# A nanobody against CutA: review of the interface

The target was CutA, a divalent-cation tolerance protein from Pseudomonadota.

Target sequence: MTASIIYVTVGDQKEAHLIASTIVEERLVSSVNIVDSVRSYYWWSSDVQQREEFLLIAKTRTTGVDAAIERIRAIHSYECPCIVSWPIGKGNKDYLEWIGRETEGTEMG

Starting nanobody: QVQLVESGGGLAQAGGSLRLSCAASGRTENIAIYAWFRQPPGKEREFVAAGLRKSSSPYYADSVKGRFTISRDNAKNTVYLQMNSLKPEDTAVYYCAARVKVSSGPGYLEEYWGQGTQVTVSS

Residues are numbered sequentially along each chain, not by an antibody scheme. Every structure and effect reported here was computed, and none was measured.

In the starting model, the binder's CDR2 lay along the target helix from Lys14 to Glu25 and reached a second helix at Arg71 and Ile75. CDR1 met target Glu15 and Ser77, and framework Phe47 rested on target Lys14. CDR3 spanned the target's Asp12, Ser77 to Glu79 loop and strand residue Trp44. Each variant was built on and compared with the reference, the best design so far.

## CDR3 and the acidic loops

The first variant changed Arg99 to Lys and Gly107 to Asp. Arg99 had formed a salt bridge with target Asp12, while Gly107 had grazed target Tyr42 and Tyr78. The pair was predicted to harm binding. No reliable complex emerged, so neither substitution could be blamed alone.

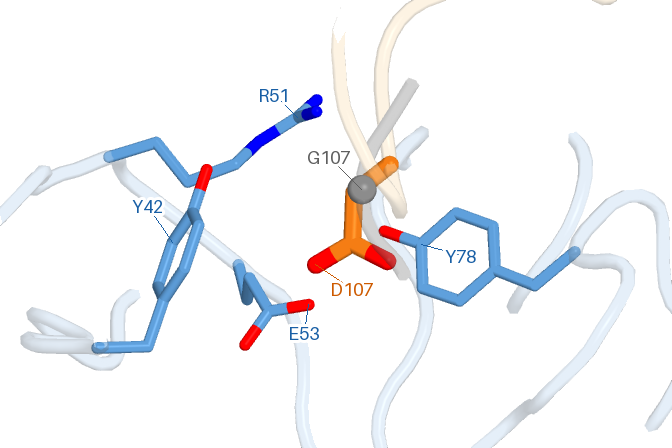
Gly107 to Asp near target Tyr42, Arg51, Glu53 and Tyr78, with the old side chain gray, the new one orange and target residues blue. In every panel, a dashed line is a polar contact in that particular model; the discussion ignores those that don't recur across predictions.

Ser103, which had lightly touched target Glu79, was changed to Arg. This made predicted binding about the same. The arginine lay against Glu79 without a salt bridge, and the substitution was not kept.

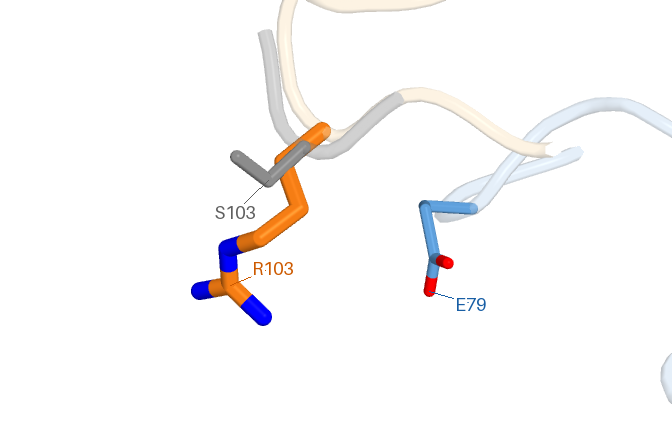
Ser103 to Arg beside target Glu79.

## The helical face and the middle of CDR3

Leu52 to Ser in CDR2 came with Ser104 to Gly in CDR3. Leu52 had nestled against target Leu18, Ile19 and Ile75, and Ser104 against target Trp44. Adding both was expected to weaken binding. The placement became uncertain, possibly because a small polar serine could not cover the hydrophobic patch between the helices.

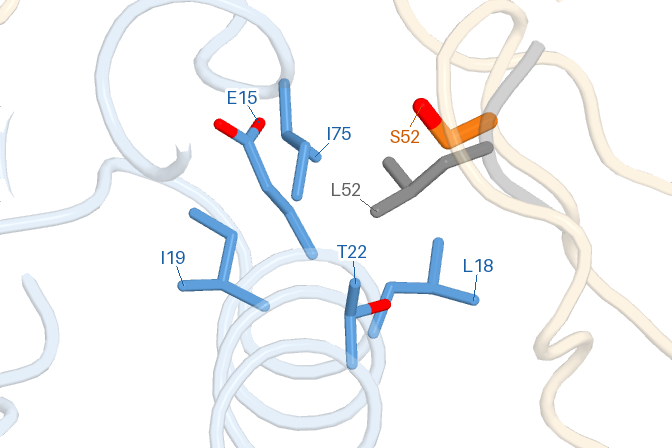
Leu52 to Ser among target Glu15, Leu18, Ile19, Thr22 and Ile75.

Next came Tyr59 to Gly and Leu109 to Phe. Tyr59 had covered target Lys14, His17 and Leu18, while Leu109 had leaned on target Tyr78. Predicted binding was worse than that of the reference. With no dependable model, losing the broad tyrosine ring and adding bulk at 109 both remained plausible causes.

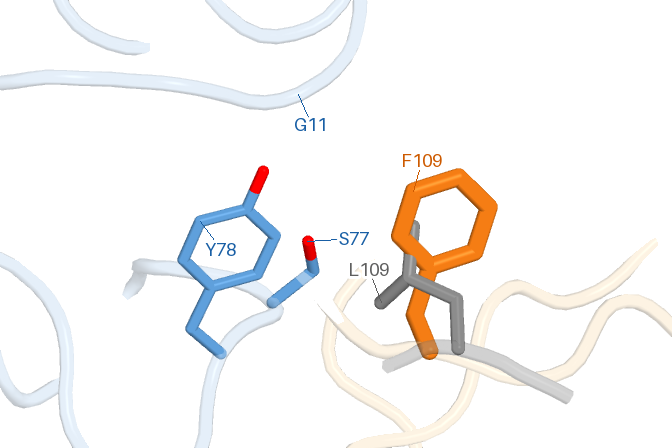
Leu109 to Phe near target Gly11, Ser77 and Tyr78.

Ser57 to Thr was paired with Gly107 to Val. Ser57 had hydrogen-bonded to target Ser21 and Glu25, and Gly107 had skimmed target Tyr42 and Tyr78. The computed effect on binding was harmful. The binder could not be placed with confidence; either branched side chain might have crowded its site or strained its loop.

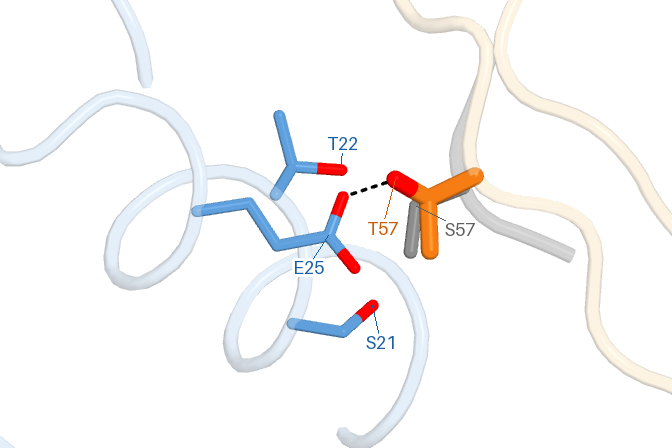
Ser57 to Thr beside target Ser21, Thr22 and Glu25.

Another variant combined Ser55 to Gln with Gly105 to Asp. Ser55 had hydrogen-bonded to target Thr22, and Gly105 had brushed target Trp44. Together they made modelled binding weaker. Both added polar bulk, but the complex was too uncertain to show whether that mattered.

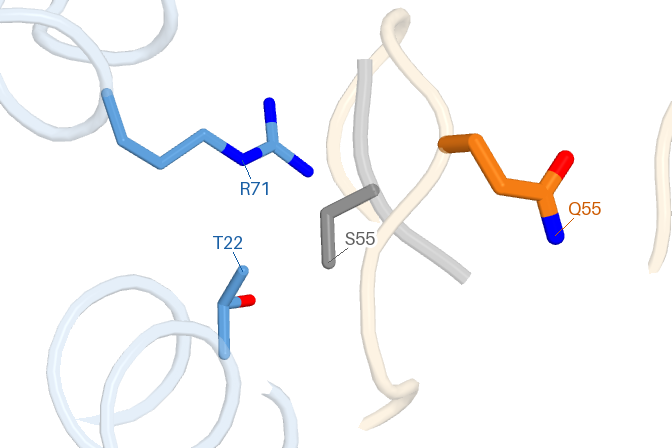
Ser55 to Gln near target Thr22 and Arg71.

Ser55 to Ala was then tried with Leu109 to Val, altering the hydrogen bond partner of target Thr22 and the residue against target Tyr78. These substitutions were expected to tighten binding, and both entered the reference. Ala55 still touched Thr22, Val109 met target Ser77 as well as Tyr78, and binder Leu52 lost contact with target Ile19. The hydrogen bond was evidently dispensable here. Smaller side chains may have seated better, though neither was tested alone.

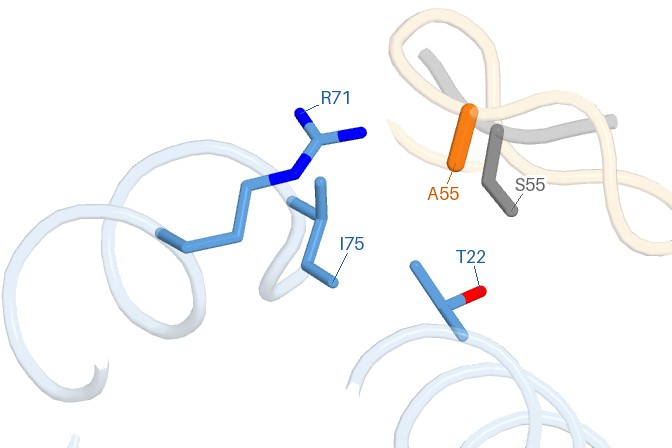
Ser55 to Ala near target Thr22, Arg71 and Ile75.

## Loop backbones at the interface

Gly107 to Pro and Tyr108 to Pro altered adjacent CDR3 positions. In the updated reference, the Gly107 backbone had hydrogen-bonded to target Arg51, and Tyr108 had rested on target Trp44. Predicted binding fell below that of the reference. Pro107 kept the bond and met target Trp44 and Tyr78, but Pro108 only grazed Trp44 and Arg51. Lost aromatic contact or a stiffened loop could have been responsible.

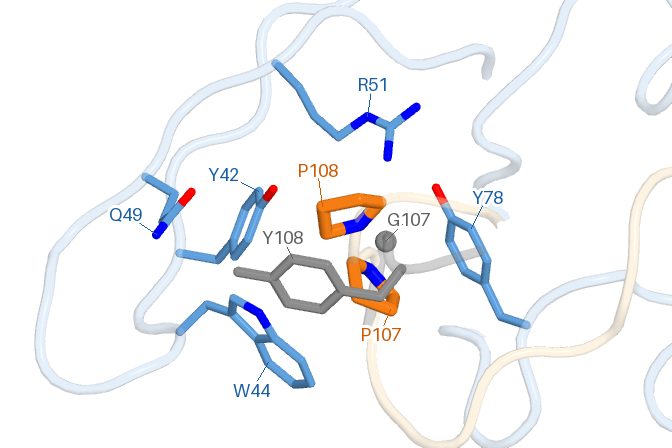
Gly107 to Pro and Tyr108 to Pro near target Tyr42, Trp44, Gln49, Arg51 and Tyr78.

In CDR2, Gly51 to Ala added a methyl group at a position in faint contact with target Leu18. For predicted binding, this was inconsequential. The contact stayed marginal, and glycine was retained.

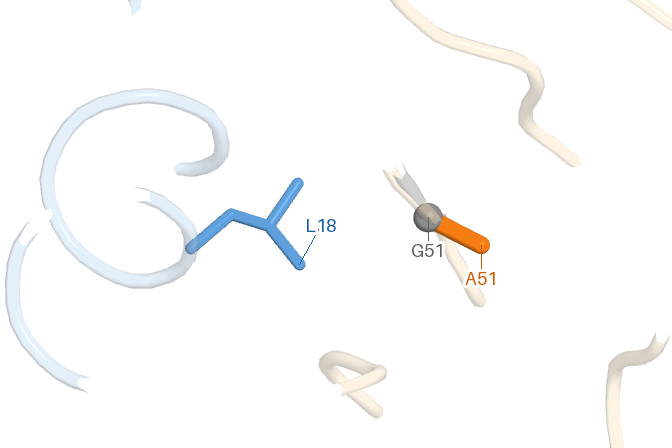
Gly51 to Ala beside target Leu18.

Val102 to Ser was combined with Ser104 to Gly. The old residues had made only glancing contact with target Glu79 and Trp44, respectively. The pair made computed binding stronger and was carried forward. Ser102 formed backbone-to-backbone hydrogen bonds with target Ser77 and Glu79, while Gly104 still brushed Trp44. Elsewhere, binder Arg99 gained a salt bridge to target Glu15, binder Ser103 settled against Glu79, and the Gly107 backbone bonded to target Tyr78.

The smaller residues may have let CDR3 fit the target loop more closely. Gly104 had also appeared alongside Ser52, which pointed to the serine as the likelier problem in that earlier variant.

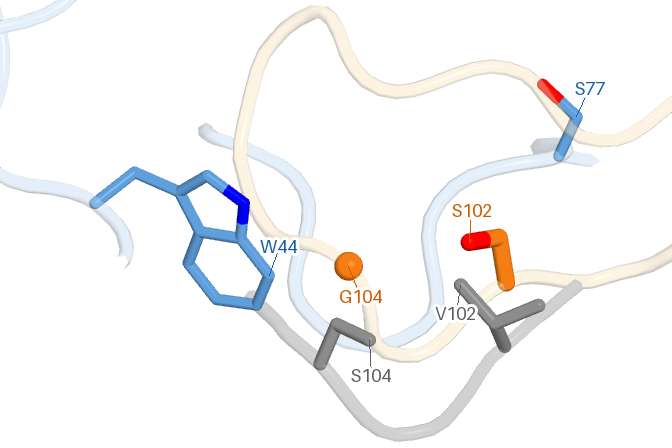
Val102 to Ser and Ser104 to Gly near target Trp44 and Ser77.

## The charged end of the helix and the CDR2 contacts

Arg99, now salt-bridged to target Asp12 and Glu15 and touching target Ser77, was changed to Tyr. This was expected to weaken binding. The ring lay against target Asp12 and Lys14, the salt bridges vanished, and binder Ser103 left target Glu79. Tyrosine apparently offered no polar pairing to replace what was lost.

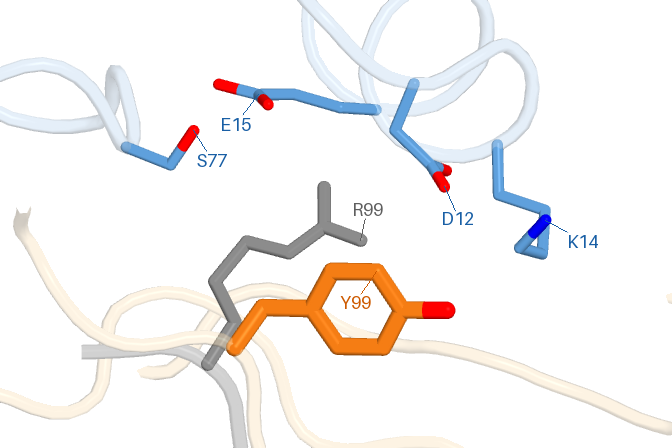
Arg99 to Tyr among target Asp12, Lys14, Glu15 and Ser77.

Leu52 to Lys came with Tyr59 to His. Leu52 had contacted target Leu18 and Ile75, and Tyr59 target Lys14, His17 and Leu18. Predicted binding was far worse than that of the reference. No trustworthy arrangement emerged. A charge on the hydrophobic patch and a smaller ring over the helix could each have contributed.

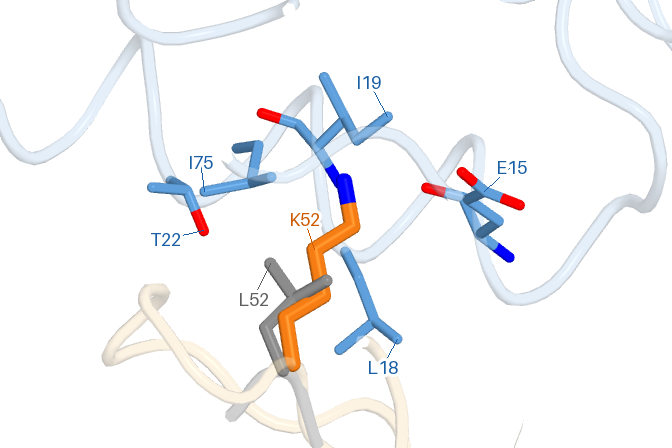
Leu52 to Lys, laid onto the earlier design's pose, among target Glu15, Leu18, Ile19, Thr22 and Ile75.

Arg99 to Asn put a short, neutral amide in place of the salt bridges to target Asp12 and Glu15. The substitution was predicted to benefit binding and joined the reference. Asn99 hydrogen-bonded to target Asp12 and Lys14, and binder Ile33, Ala35 and Ala50 closed around Lys14, although binder Lys101 lost a bond to the target's Arg73 backbone. An amide can both donate and accept hydrogen bonds, which probably suited these oppositely charged neighbors while leaving room for the lysine.

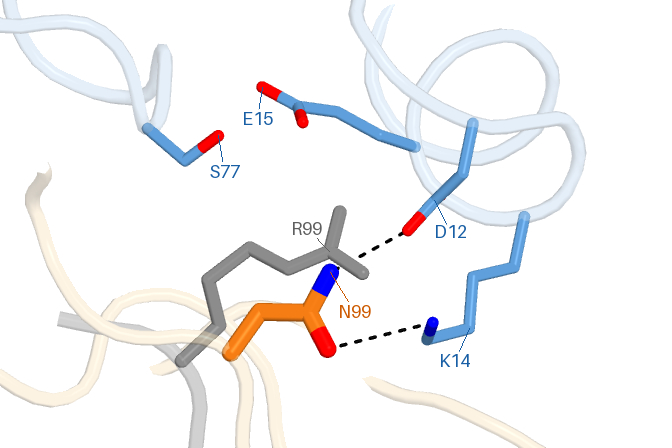
Arg99 to Asn among target Asp12, Lys14, Glu15 and Ser77.

Lys54 in CDR2, which had made a backbone hydrogen bond with target Arg71, was changed to Val. This made modelled binding weaker. Val54 only grazed Arg71. Binder Ala32 lost target Ser77, and binder Lys101 left target Glu79 while bonding to the target's Ala74 backbone. The branched valine may have shifted CDR2 and, with it, the neighboring loops.

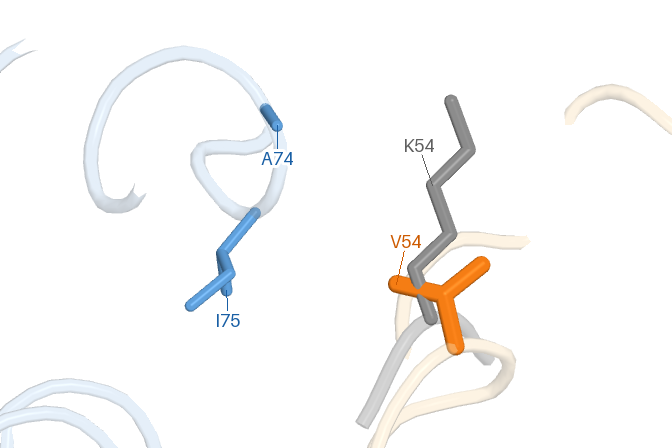
Lys54 to Val near target Ala74 and Ile75.

Gly105 to Ala was paired with Val109 to Leu. Gly105 had skimmed target Tyr42, Trp44 and Tyr78, and Val109 now sat against target Gly11. Adding both was expected to make binding much weaker. Ala105 pressed on Trp44, and Leu109 met target Ser77 instead of Gly11. Some new contacts formed, but binder Lys54 and Ser57 lost their hydrogen bonds to target Arg71 and Ser21, and binder Ile33 left target Leu18. Extra bulk at either position may have displaced the whole binder.

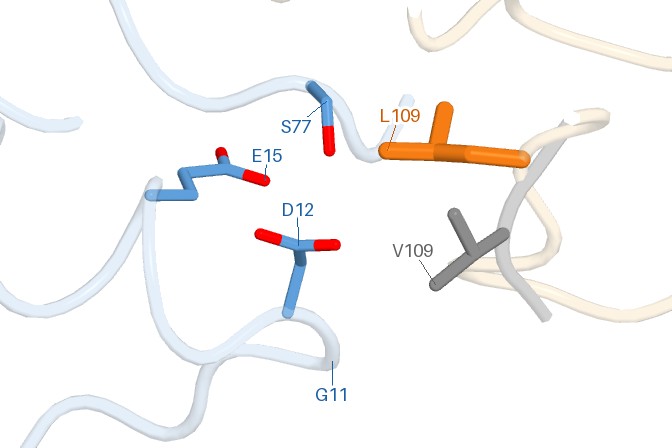
Val109 to Leu near target Gly11, Asp12, Glu15 and Ser77.

Asn99, hydrogen-bonded to target Asp12 and Lys14, was changed to Leu. Computed binding was poorer than that of the reference. Leucine touched Asp12 but made neither bond, and binder Ile33, Ala35 and Ala50 all lost contact with Lys14. Since the two side chains are similar in shape, asparagine's advantage probably depended on its polarity.

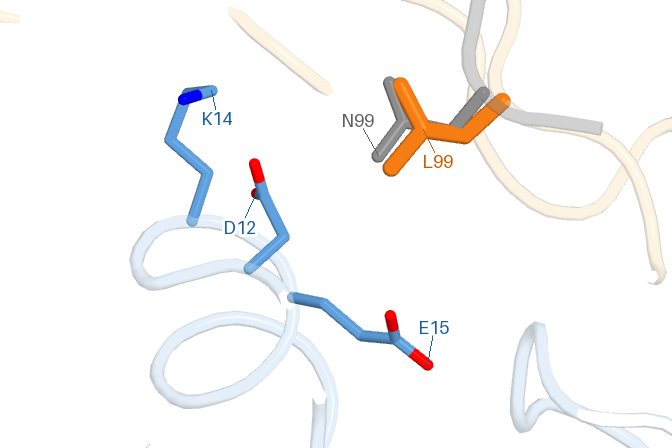
Asn99 to Leu among target Asp12, Lys14 and Glu15.

## What the predictions favored on CutA

The best design carried Ser55 to Ala, Arg99 to Asn, Val102 to Ser, Ser104 to Gly and Leu109 to Val. Its interface was modelled with confidence, and its predicted binding was far better than that of the starting nanobody.

Final nanobody: QVQLVESGGGLAQAGGSLRLSCAASGRTENIAIYAWFRQPPGKEREFVAAGLRKASSPYYADSVKGRFTISRDNAKNTVYLQMNSLKPEDTAVYYCAANVKSSGGPGYVEEYWGQGTQVTVSS

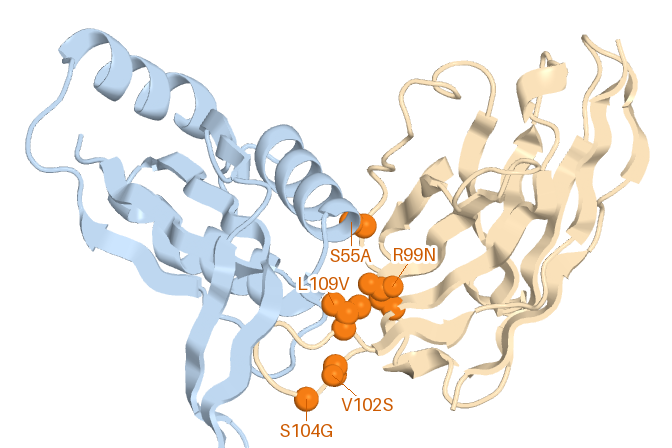
The final complex, with the target pale blue, the binder pale orange and side chains that differ from the start as orange spheres.

At target Asp12 and Lys14, the predictions favored a short polar residue at binder position 99, with Asn ahead of Arg, Tyr and Leu. Binder Ile33, Ala35, Phe47 and Ala50 surrounded Lys14, and Glu111 formed a salt bridge with it, though close to the like-charged Asp12.

Along the helices, the favored binder kept hydrophobic Leu52 on target Leu18 and Ile75, aromatic Tyr59 over the first helix, and Ser57 bonded to target Ser21 and Glu25. Lys54 was preferred to Val beside target Arg71, and a small residue suited position 55.

In CDR3, the predictions favored Ser102, Gly104, Gly105, Gly107 and Val109, a compact set that accompanied backbone hydrogen bonding to the target's strands and its Ser77 to Glu79 loop. They argued against polar residues at 52, a smaller residue at 59 and added bulk at 105, 107 or 109. Those cautions rested on paired substitutions, so they were less certain than the preferences at 54 and 99.